The starting design is an antibody Fv directed at a DUF2288 domain-containing protein from Pseudomonadota.

Target sequence: MTNNNKLQPREPEDIRSRLLKERGPIDYLEVQKFFAKGVILVVDAQLDLVDVAEKVHADDTACIEEWINDKLVIRAHDEHAKKWLDNNSRFEAVTMMPWVLVQEINQDNDEKTQ

Starting design: VH: QVQLVQSGAEVKKPGASVKVSCKASGYISTYSLIHWVRQAPGQRLEWMGWIDLGSDSTRYSQKFQDRVTITRDTSTTTAYMELSSLRSEDTAVYYCALYYLSPDDDGLVIWGQGTMVTVSS VL: DIVMTQSPDSLAVSLGERATINCKSSQSLEYADLGMQFLAWYQQKPGQPPNLLIYWADERASGVPDRFSGSGSGTDFTLTISSLQAEDVAVYYCHQDVTKPWTFGGGTKVEIK

In silico complex, binder last:
Amino acid sequence: MTNNNKLQPREPEDIRSRLLKERGPIDYLEVQKFFAKGVILVVDAQLDLVDVAEKVHADDTACIEEWINDKLVIRAHDEHAKKWLDNNSRFEAVTMMPWVLVQEINQDNDEKTQ
Amino acid sequence: QVQLVQSGAEVKKPGASVKVSCKASGYISTYSLIHWVRQAPGQRLEWMGWIDLGSDSTRYSQKFQDRVTITRDTSTTTAYMELSSLRSEDTAVYYCALYYLSPDDDGLVIWGQGTMVTVSS
Amino acid sequence: DIVMTQSPDSLAVSLGERATINCKSSQSLEYADLGMQFLAWYQQKPGQPPNLLIYWADERASGVPDRFSGSGSGTDFTLTISSLQAEDVAVYYCHQDVTKPWTFGGGTKVEIK
């Protein structure tokens, strides 16, 4: 029901395994809400979304800064939001506070078979 | 709606250890971190480390890493901070704090009520 | 470690007057060149935990009266209480979360003149 799960007792797992389980599609309305908060990071398709989230979790700001300089990780802005509407974009996301990391799902890829 | 309830005040002798508990209740994101922060009387707040409640990953301040252990109970929403080899300068109020993100909530941090630890001979 | 320096150490202000608190950091608090300033302001009263007022330099936390406002970027930040109320008597701390360890300012005690 909510996008956040209630905290529950469970067996410990490494951060990567947890992130892989929690990665999933994000509702377009939630993308708009998080965009309004300024916390969306757009991750280029050549990067693994979970790899980026791991670096955020590890506080590896040097690595993050390198990706930002290379335009592989970008803080979302108004032109992104326009493009998303125009293209009817779809996303997978993972949360690593305070950031919501998103990666656009290519609609052409969804239509391609084998 | 989330509350953090900490264990009660403690009086310890130098060289002993103390273990402070922090129980979370209510709705919490699975991506939440529990931070531990202390404050000596009249002094500024000092960060000690955090634990990720989902993974048991921890990170410690370099100042405390040799003496602090942060754990959690896998069967409850309780985190623990244990500080060993206590000295008089470890006399402080110890806080746990929860950081989370919600689309509907502009407040991002919830603090426990604090646990006074007094180290005296 | 990022050193946080607050000024003044104490401040006495008449009811209804403006209080201004400054915080300087030894390094930029901008996260990874993304434009977001990881600077927060806390209010703390005796025997109580800190209470979040402002995050990301200028965003008011939920339930915080709009007489509290934050401004600044980079290394220089300001908390303003536009019209001091009796319940605003407290110690105020700035806090950075751009790198670990978290570091806090030394505090500014605000009193009624």

Residues are numbered sequentially along each chain. Heavy-chain CDR-H3 and light-chain CDR-L1 cover a hydrophobic patch that includes target Phe34, Met97, Pro98 and Trp99, while CDR-H2 makes polar contacts with target Arg18, His57 and Asp59. Every structure, and every gain, loss or tie in binding, is estimated by computation rather than measured.

## Mutant 1

Problem: What happens to predicted binding when the binder carries heavy-chain L33Y and S57D?

Solution: It improves, and this mutant becomes the parent. Neither original residue touches the target steadily. Now Tyr33 in CDR-H1 reaches target Met97, and Asp57 in CDR-H2 hydrogen-bonds to target His57. These additions seem to outweigh contacts lost in CDR-H3, though neither mutation can be credited alone.

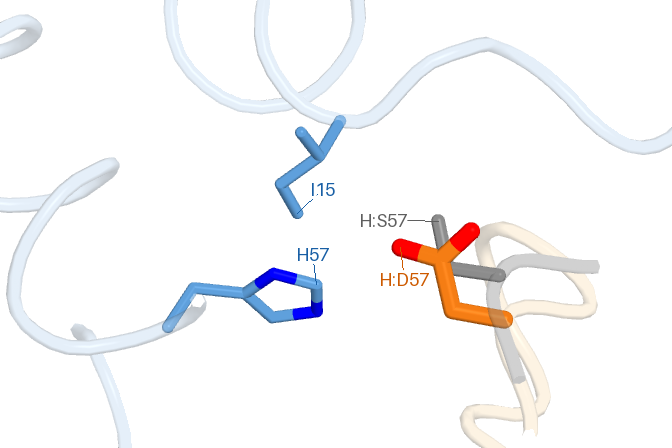
Heavy-chain S57D, with the old side chain gray, the new one orange, and target Ile15 and His57 blue. Throughout, dashed lines are the polar contacts of just the one model drawn; only those that persist from model to model count as bonds in the text.

## Mutant 2

Problem: Does heavy-chain D52Y do anything to binding at all?

Solution: Yes, it is predicted to strengthen it, and the mutation is kept. This CDR-H2 position trades a salt bridge with target Arg18 for packing against target Ile15 and His57. The binder shifts, and heavy-chain Thr30 and Tyr33 gain hydrogen bonds. Burying an aromatic ring may be worth more here than pairing charges.

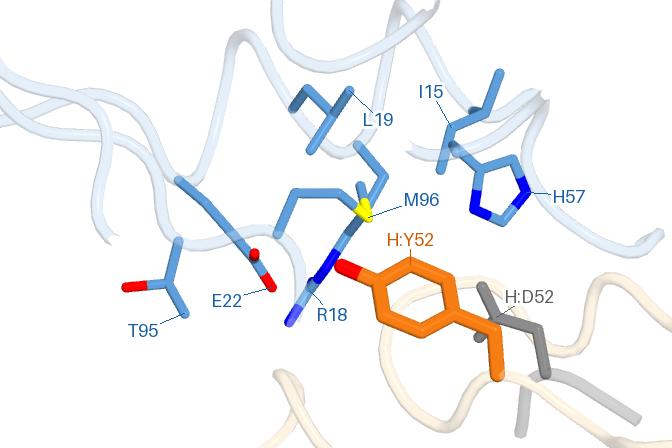
Heavy-chain D52Y among target residues including Ile15, Arg18 and His57.

## Mutant 3

Problem: Might the heavy-chain D104N mutant be expected to bind more poorly?

Solution: Yes, poorer binding is expected, so the parent stays. In CDR-H3, a salt bridge to target Lys33 becomes a hydrogen bond. Asparagine has nearly the shape of aspartate, which suggests that the negative charge is what counts.

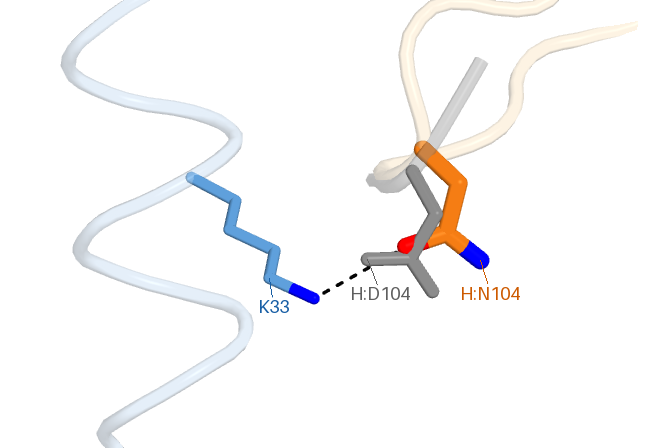
Heavy-chain D104N beside target Lys33.

## Mutant 4

Problem: Do heavy-chain D56E and light-chain Y31I make this a weaker binder?

Solution: Yes, it is predicted to be weaker, and both are dropped. In CDR-L1, Tyr31 rests on target Thr61 and Trp99, whereas isoleucine meets target Glu65 and Ile68. In CDR-H2, position 56 loses only a faint touch on target Pro12. Lost aromatic packing is a plausible cause, but the pair leaves this unsettled.

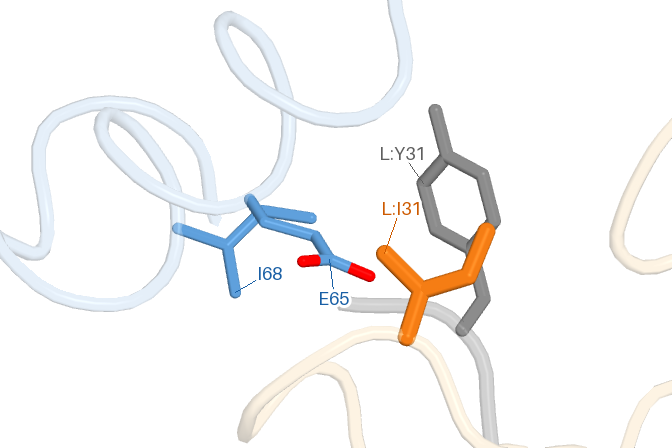
Light-chain Y31I near target Glu65 and Ile68, with the parent overlaid on the new pose.

## Mutant 5

Problem: Do light-chain D33N and K100R reduce affinity for the target?

Solution: Yes, computed affinity decreases, and the parent stands. Asn33 in CDR-L1 removes a like charge near target Glu65, but also most of the packing there. Arg100 in CDR-L3 turns a glancing contact with target Asp59 into a salt bridge. Heavy-chain Tyr33 and Ser102 lose hydrogen bonds, which may outweigh the better charge matching.

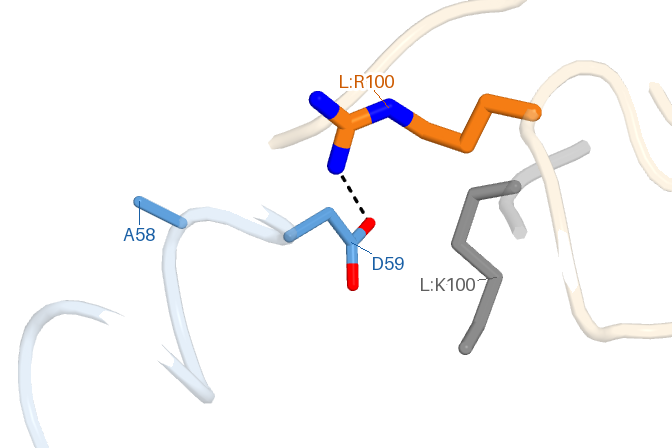
Light-chain K100R beside target Ala58 and Asp59.

## Mutant 6

Problem: What happens to predicted binding with heavy-chain D56G and light-chain D33G?

Solution: It stays about level, and the parent is retained. Heavy-chain Asp56 only grazes target Pro12, light-chain Asp33 lies against target Glu65, and neither glycine makes a lasting contact. Relief from charge repulsion may offset the lost packing.

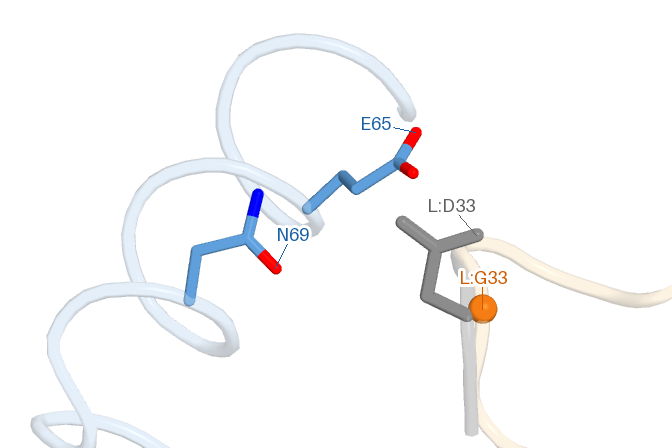
Light-chain D33G near target Glu65 and Asn69.

## Mutant 7

Problem: Do heavy-chain Y52L and light-chain K100L affect binding at all?

Solution: Yes, they are predicted to weaken it greatly, and neither is kept. In the parent, heavy-chain Tyr52 sits against target Ile15 and His57, and light-chain Lys100 brushes target Asp59. The mutant cannot be placed reliably on the target, so its contacts cannot show which mutation is responsible.

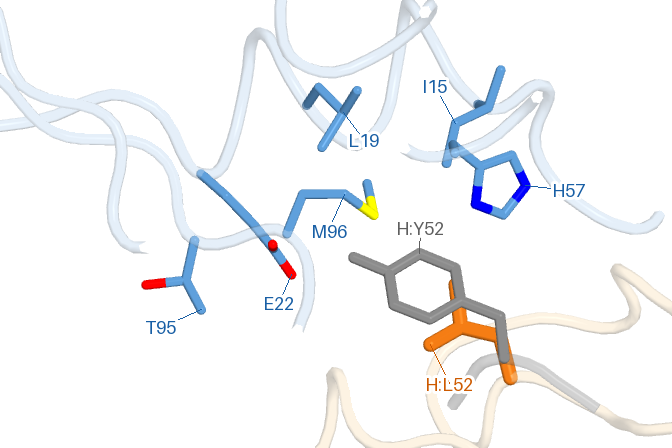
Heavy-chain Y52L overlaid on the parent's pose, near target residues including Ile15 and His57.

## Mutant 8

Problem: Might heavy-chain L101W with light-chain D33E be expected to bind more poorly?

Solution: Yes, poorer binding is expected, and the parent remains. Leu101 in CDR-H3 contacts target Phe34 and Met97; tryptophan adds target Lys37, Val39 and Pro98. However, heavy-chain Thr30 and Ser102 lose hydrogen bonds, and light-chain Glu33 keeps a like charge beside target Glu65. The bulky ring may disturb the fit, although its effect is not isolated.

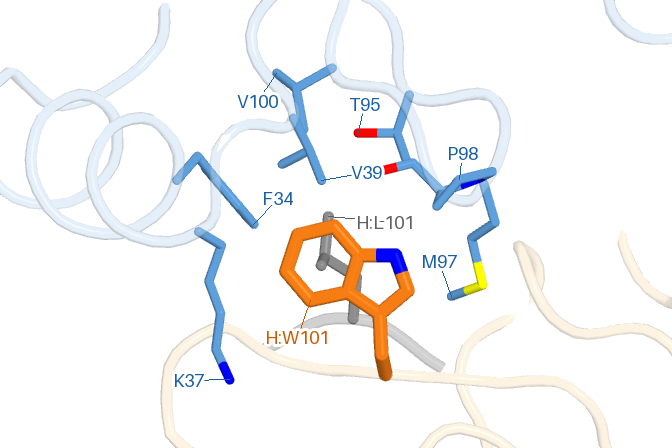
Heavy-chain L101W among target residues including Phe34, Lys37, Val39, Met97 and Pro98.

## Mutant 9

Problem: Do heavy-chain Y31T and S55R make this a weaker binder?

Solution: Yes, far weaker by prediction, so both are discarded. In CDR-H1, Tyr31 leans on target Thr95, which threonine hardly reaches. In CDR-H2, Ser55 has a backbone hydrogen bond to target Glu13 and lies against target Arg18. Arginine loses both as the binder shifts, perhaps because it is large and shares that neighbour's charge. Either mutation could contribute.

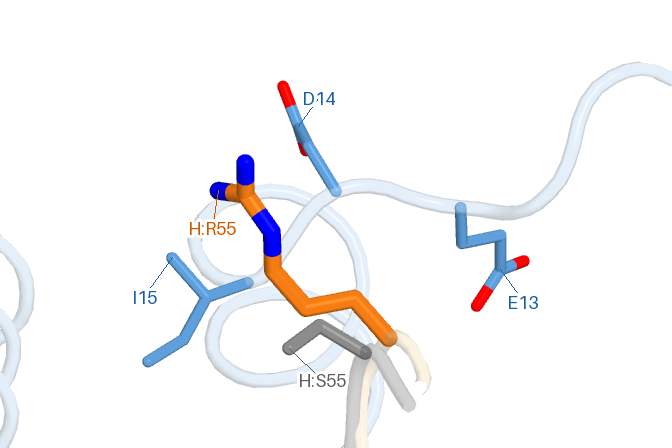
Heavy-chain S55R near target Glu13, Asp14 and Ile15, with the parent overlaid on the new pose.

## Mutant 10

Problem: Does heavy-chain Y99Q reduce affinity for the target?

Solution: Yes, computed affinity falls sharply, and tyrosine stays. Tyr99 in CDR-H3 packs against target Met97, while the glutamine mutant finds no dependable binding position. Aromatic rings pair well with methionine, and a flexible polar amide is probably a poor substitute.

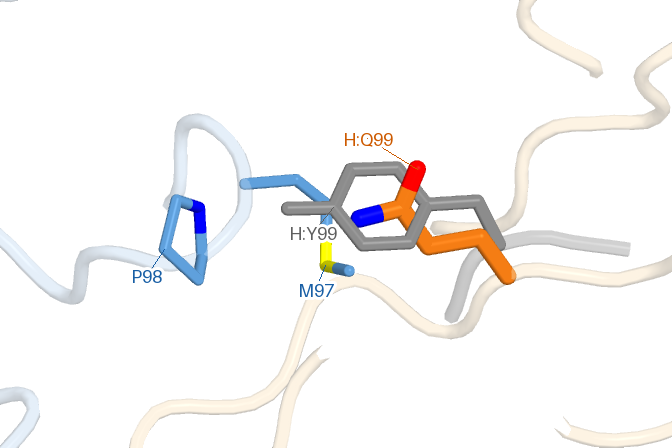
Heavy-chain Y99Q overlaid on the parent's pose, beside target Met97 and Pro98.

## Mutant 11

Problem: What happens to predicted binding when the binder carries heavy-chain L101V?

Solution: It deteriorates, so leucine is retained. Valine still touches target Phe34 and Met97 and adds Pro98, so the contacts do not explain the loss. Since the tryptophan-bearing mutant also falls short, leucine may offer the most suitable size and shape of the three.

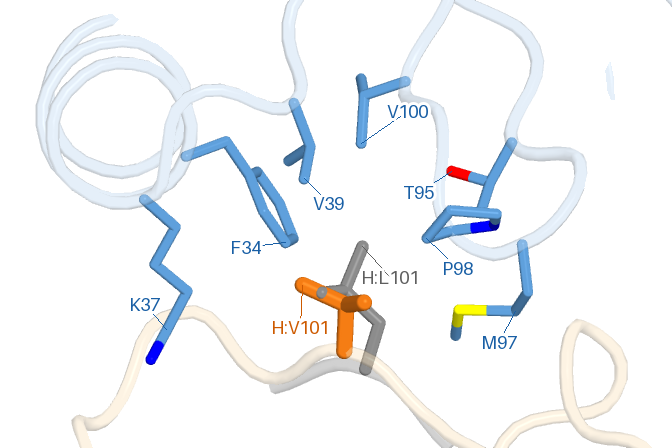
Heavy-chain L101V among target residues including Phe34, Met97 and Pro98.

## Mutant 12

Problem: Do heavy-chain S55N and light-chain P101R do anything to binding?

Solution: Yes, they are predicted to strengthen it, making this the parent. Heavy-chain Asn55 keeps serine's contacts with target Glu13 and Arg18, then adds packing on Glu13 and a side-chain hydrogen bond to its backbone. In CDR-L3, Arg101 just reaches target Asp59, where proline has no steady contact, while heavy-chain Arg59 loses its salt bridge to that residue. The contacts point toward asparagine, without separating the two mutations.

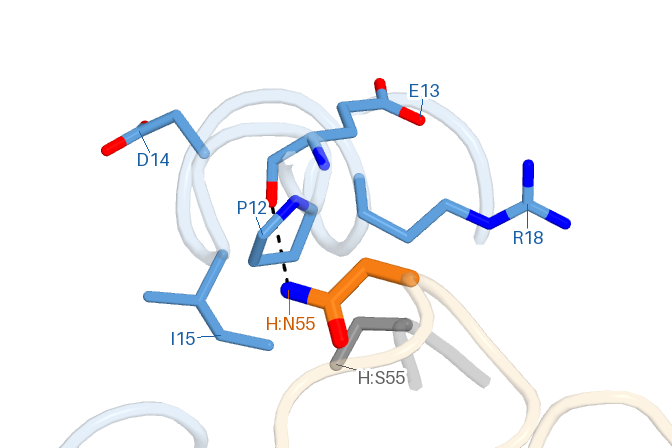
Heavy-chain S55N near target residues including Glu13 and Arg18.

## Mutant 13

Problem: Might heavy-chain Y33L with D57S be expected to bind more poorly?

Solution: Yes, much poorer binding is expected, and this return to the original residues is rejected. Heavy-chain Tyr33 hydrogen-bonds to target His57 and packs against it, Met96 and Met97; leucine does none of this. Heavy-chain Ser57 loses aspartate's packing on target His57 but still hydrogen-bonds to it. Losing tyrosine may therefore cost more, though it is not tested alone.

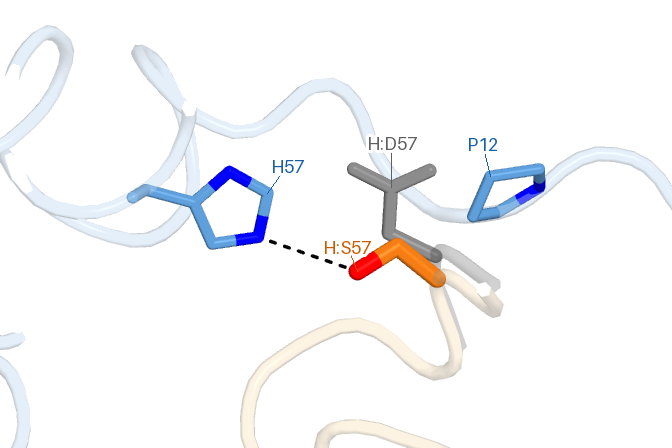
Heavy-chain D57S near target Pro12 and His57.

## Mutant 14

Problem: Does heavy-chain N55D make this a weaker binder?

Solution: Yes, it is modelled as weaker, and asparagine stays. Aspartate rests on target Ile15 and Arg18 but loses the hydrogen bonds to target Glu13. The likely reason is that a carboxylate cannot donate a hydrogen bond as an amide does, and may be repelled by this acidic loop.

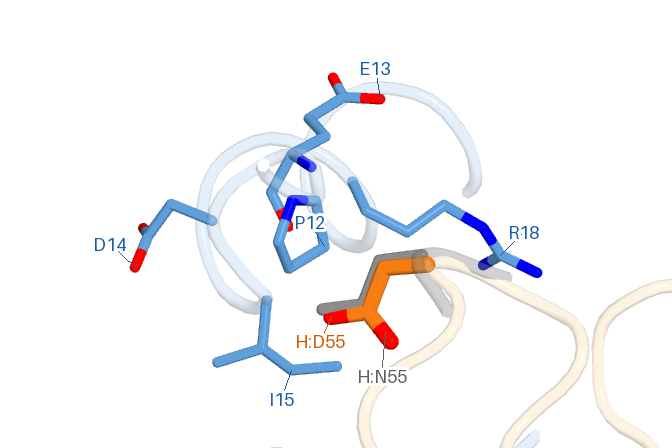
Heavy-chain N55D near target residues including Glu13, Ile15 and Arg18.

## Mutant 15

Problem: Does heavy-chain S102D reduce affinity for the target?

Solution: No, computed affinity holds about steady, and the parent is unchanged. Both residues at this CDR-H3 position merely skim target Phe34 and Lys37. The added charge forms no salt bridge, which may explain why it matters so little.

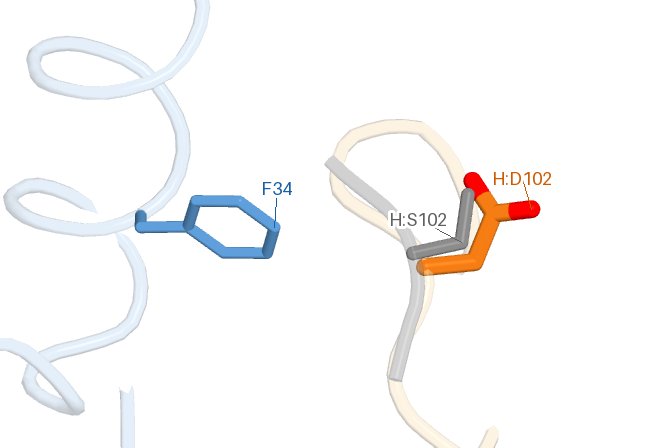
Heavy-chain S102D beside target Phe34.

## Mutant 16

Problem: What happens to predicted binding when the binder carries light-chain K100N?

Solution: It deteriorates greatly, so lysine is kept. In the current parent, light-chain Lys100 forms a salt bridge with target Asp59 and hydrogen-bonds to the backbone of target Val56 and His57. With asparagine, the binder adopts a different pose and this position meets target Lys33 instead. Lysine's reach and charge probably help anchor the parent's orientation.

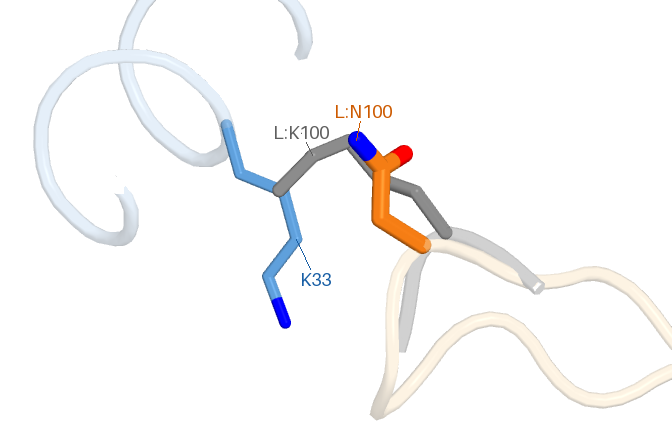
Light-chain K100N near target Lys33, with the parent overlaid on the new pose.

## What the target wants

The best design is mutant 12, which carries heavy-chain L33Y, D52Y, S55N and S57D and light-chain P101R. It is predicted to bind far better than the start, with a confidently modelled interface.

Final design: VH: QVQLVQSGAEVKKPGASVKVSCKASGYISTYSYIHWVRQAPGQRLEWMGWIYLGNDDTRYSQKFQDRVTITRDTSTTTAYMELSSLRSEDTAVYYCALYYLSPDDDGLVIWGQGTMVTVSS VL: DIVMTQSPDSLAVSLGERATINCKSSQSLEYADLGMQFLAWYQQKPGQPPNLLIYWADERASGVPDRFSGSGSGTDFTLTISSLQAEDVAVYYCHQDVTKRWTFGGGTKVEIK

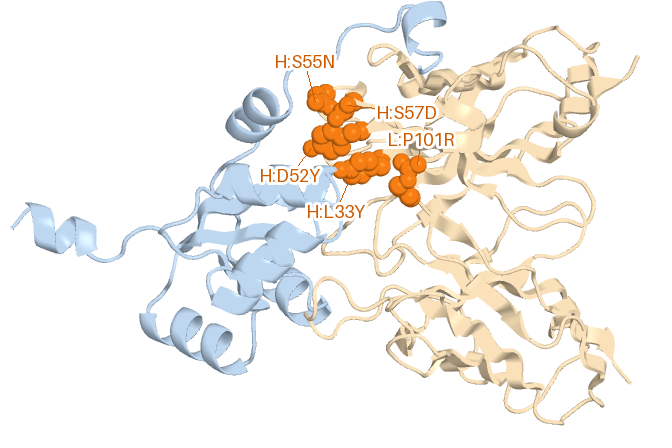
The final complex, with the target pale blue, the binder pale orange, and side chains that differ from the start as orange spheres.

The predictions favor aromatic packing around target His57, Met96 and Met97, supplied by heavy-chain Tyr33, Tyr52 and Tyr99, with medium-sized heavy-chain Leu101 against target Phe34. Light-chain Leu34, Met36 and Phe38 cover target Trp99, though no mutant tests them.

Around this core, they favor matched polar partners: an amide at heavy-chain 55 for the backbone of target Glu13, an acid at heavy-chain 104 for target Lys33, and lysine at light-chain 100 for target Asp59. Heavy-chain Asp57 adds a hydrogen bond to target His57, and heavy-chain 102 tolerates serine or aspartate.

They disfavor replacing interface tyrosines, including Tyr31 of either chain, although much of that evidence comes from paired mutations. They also argue against resizing heavy-chain Leu101, placing a charge at heavy-chain 55, or neutralizing heavy-chain Asp104 or light-chain Lys100.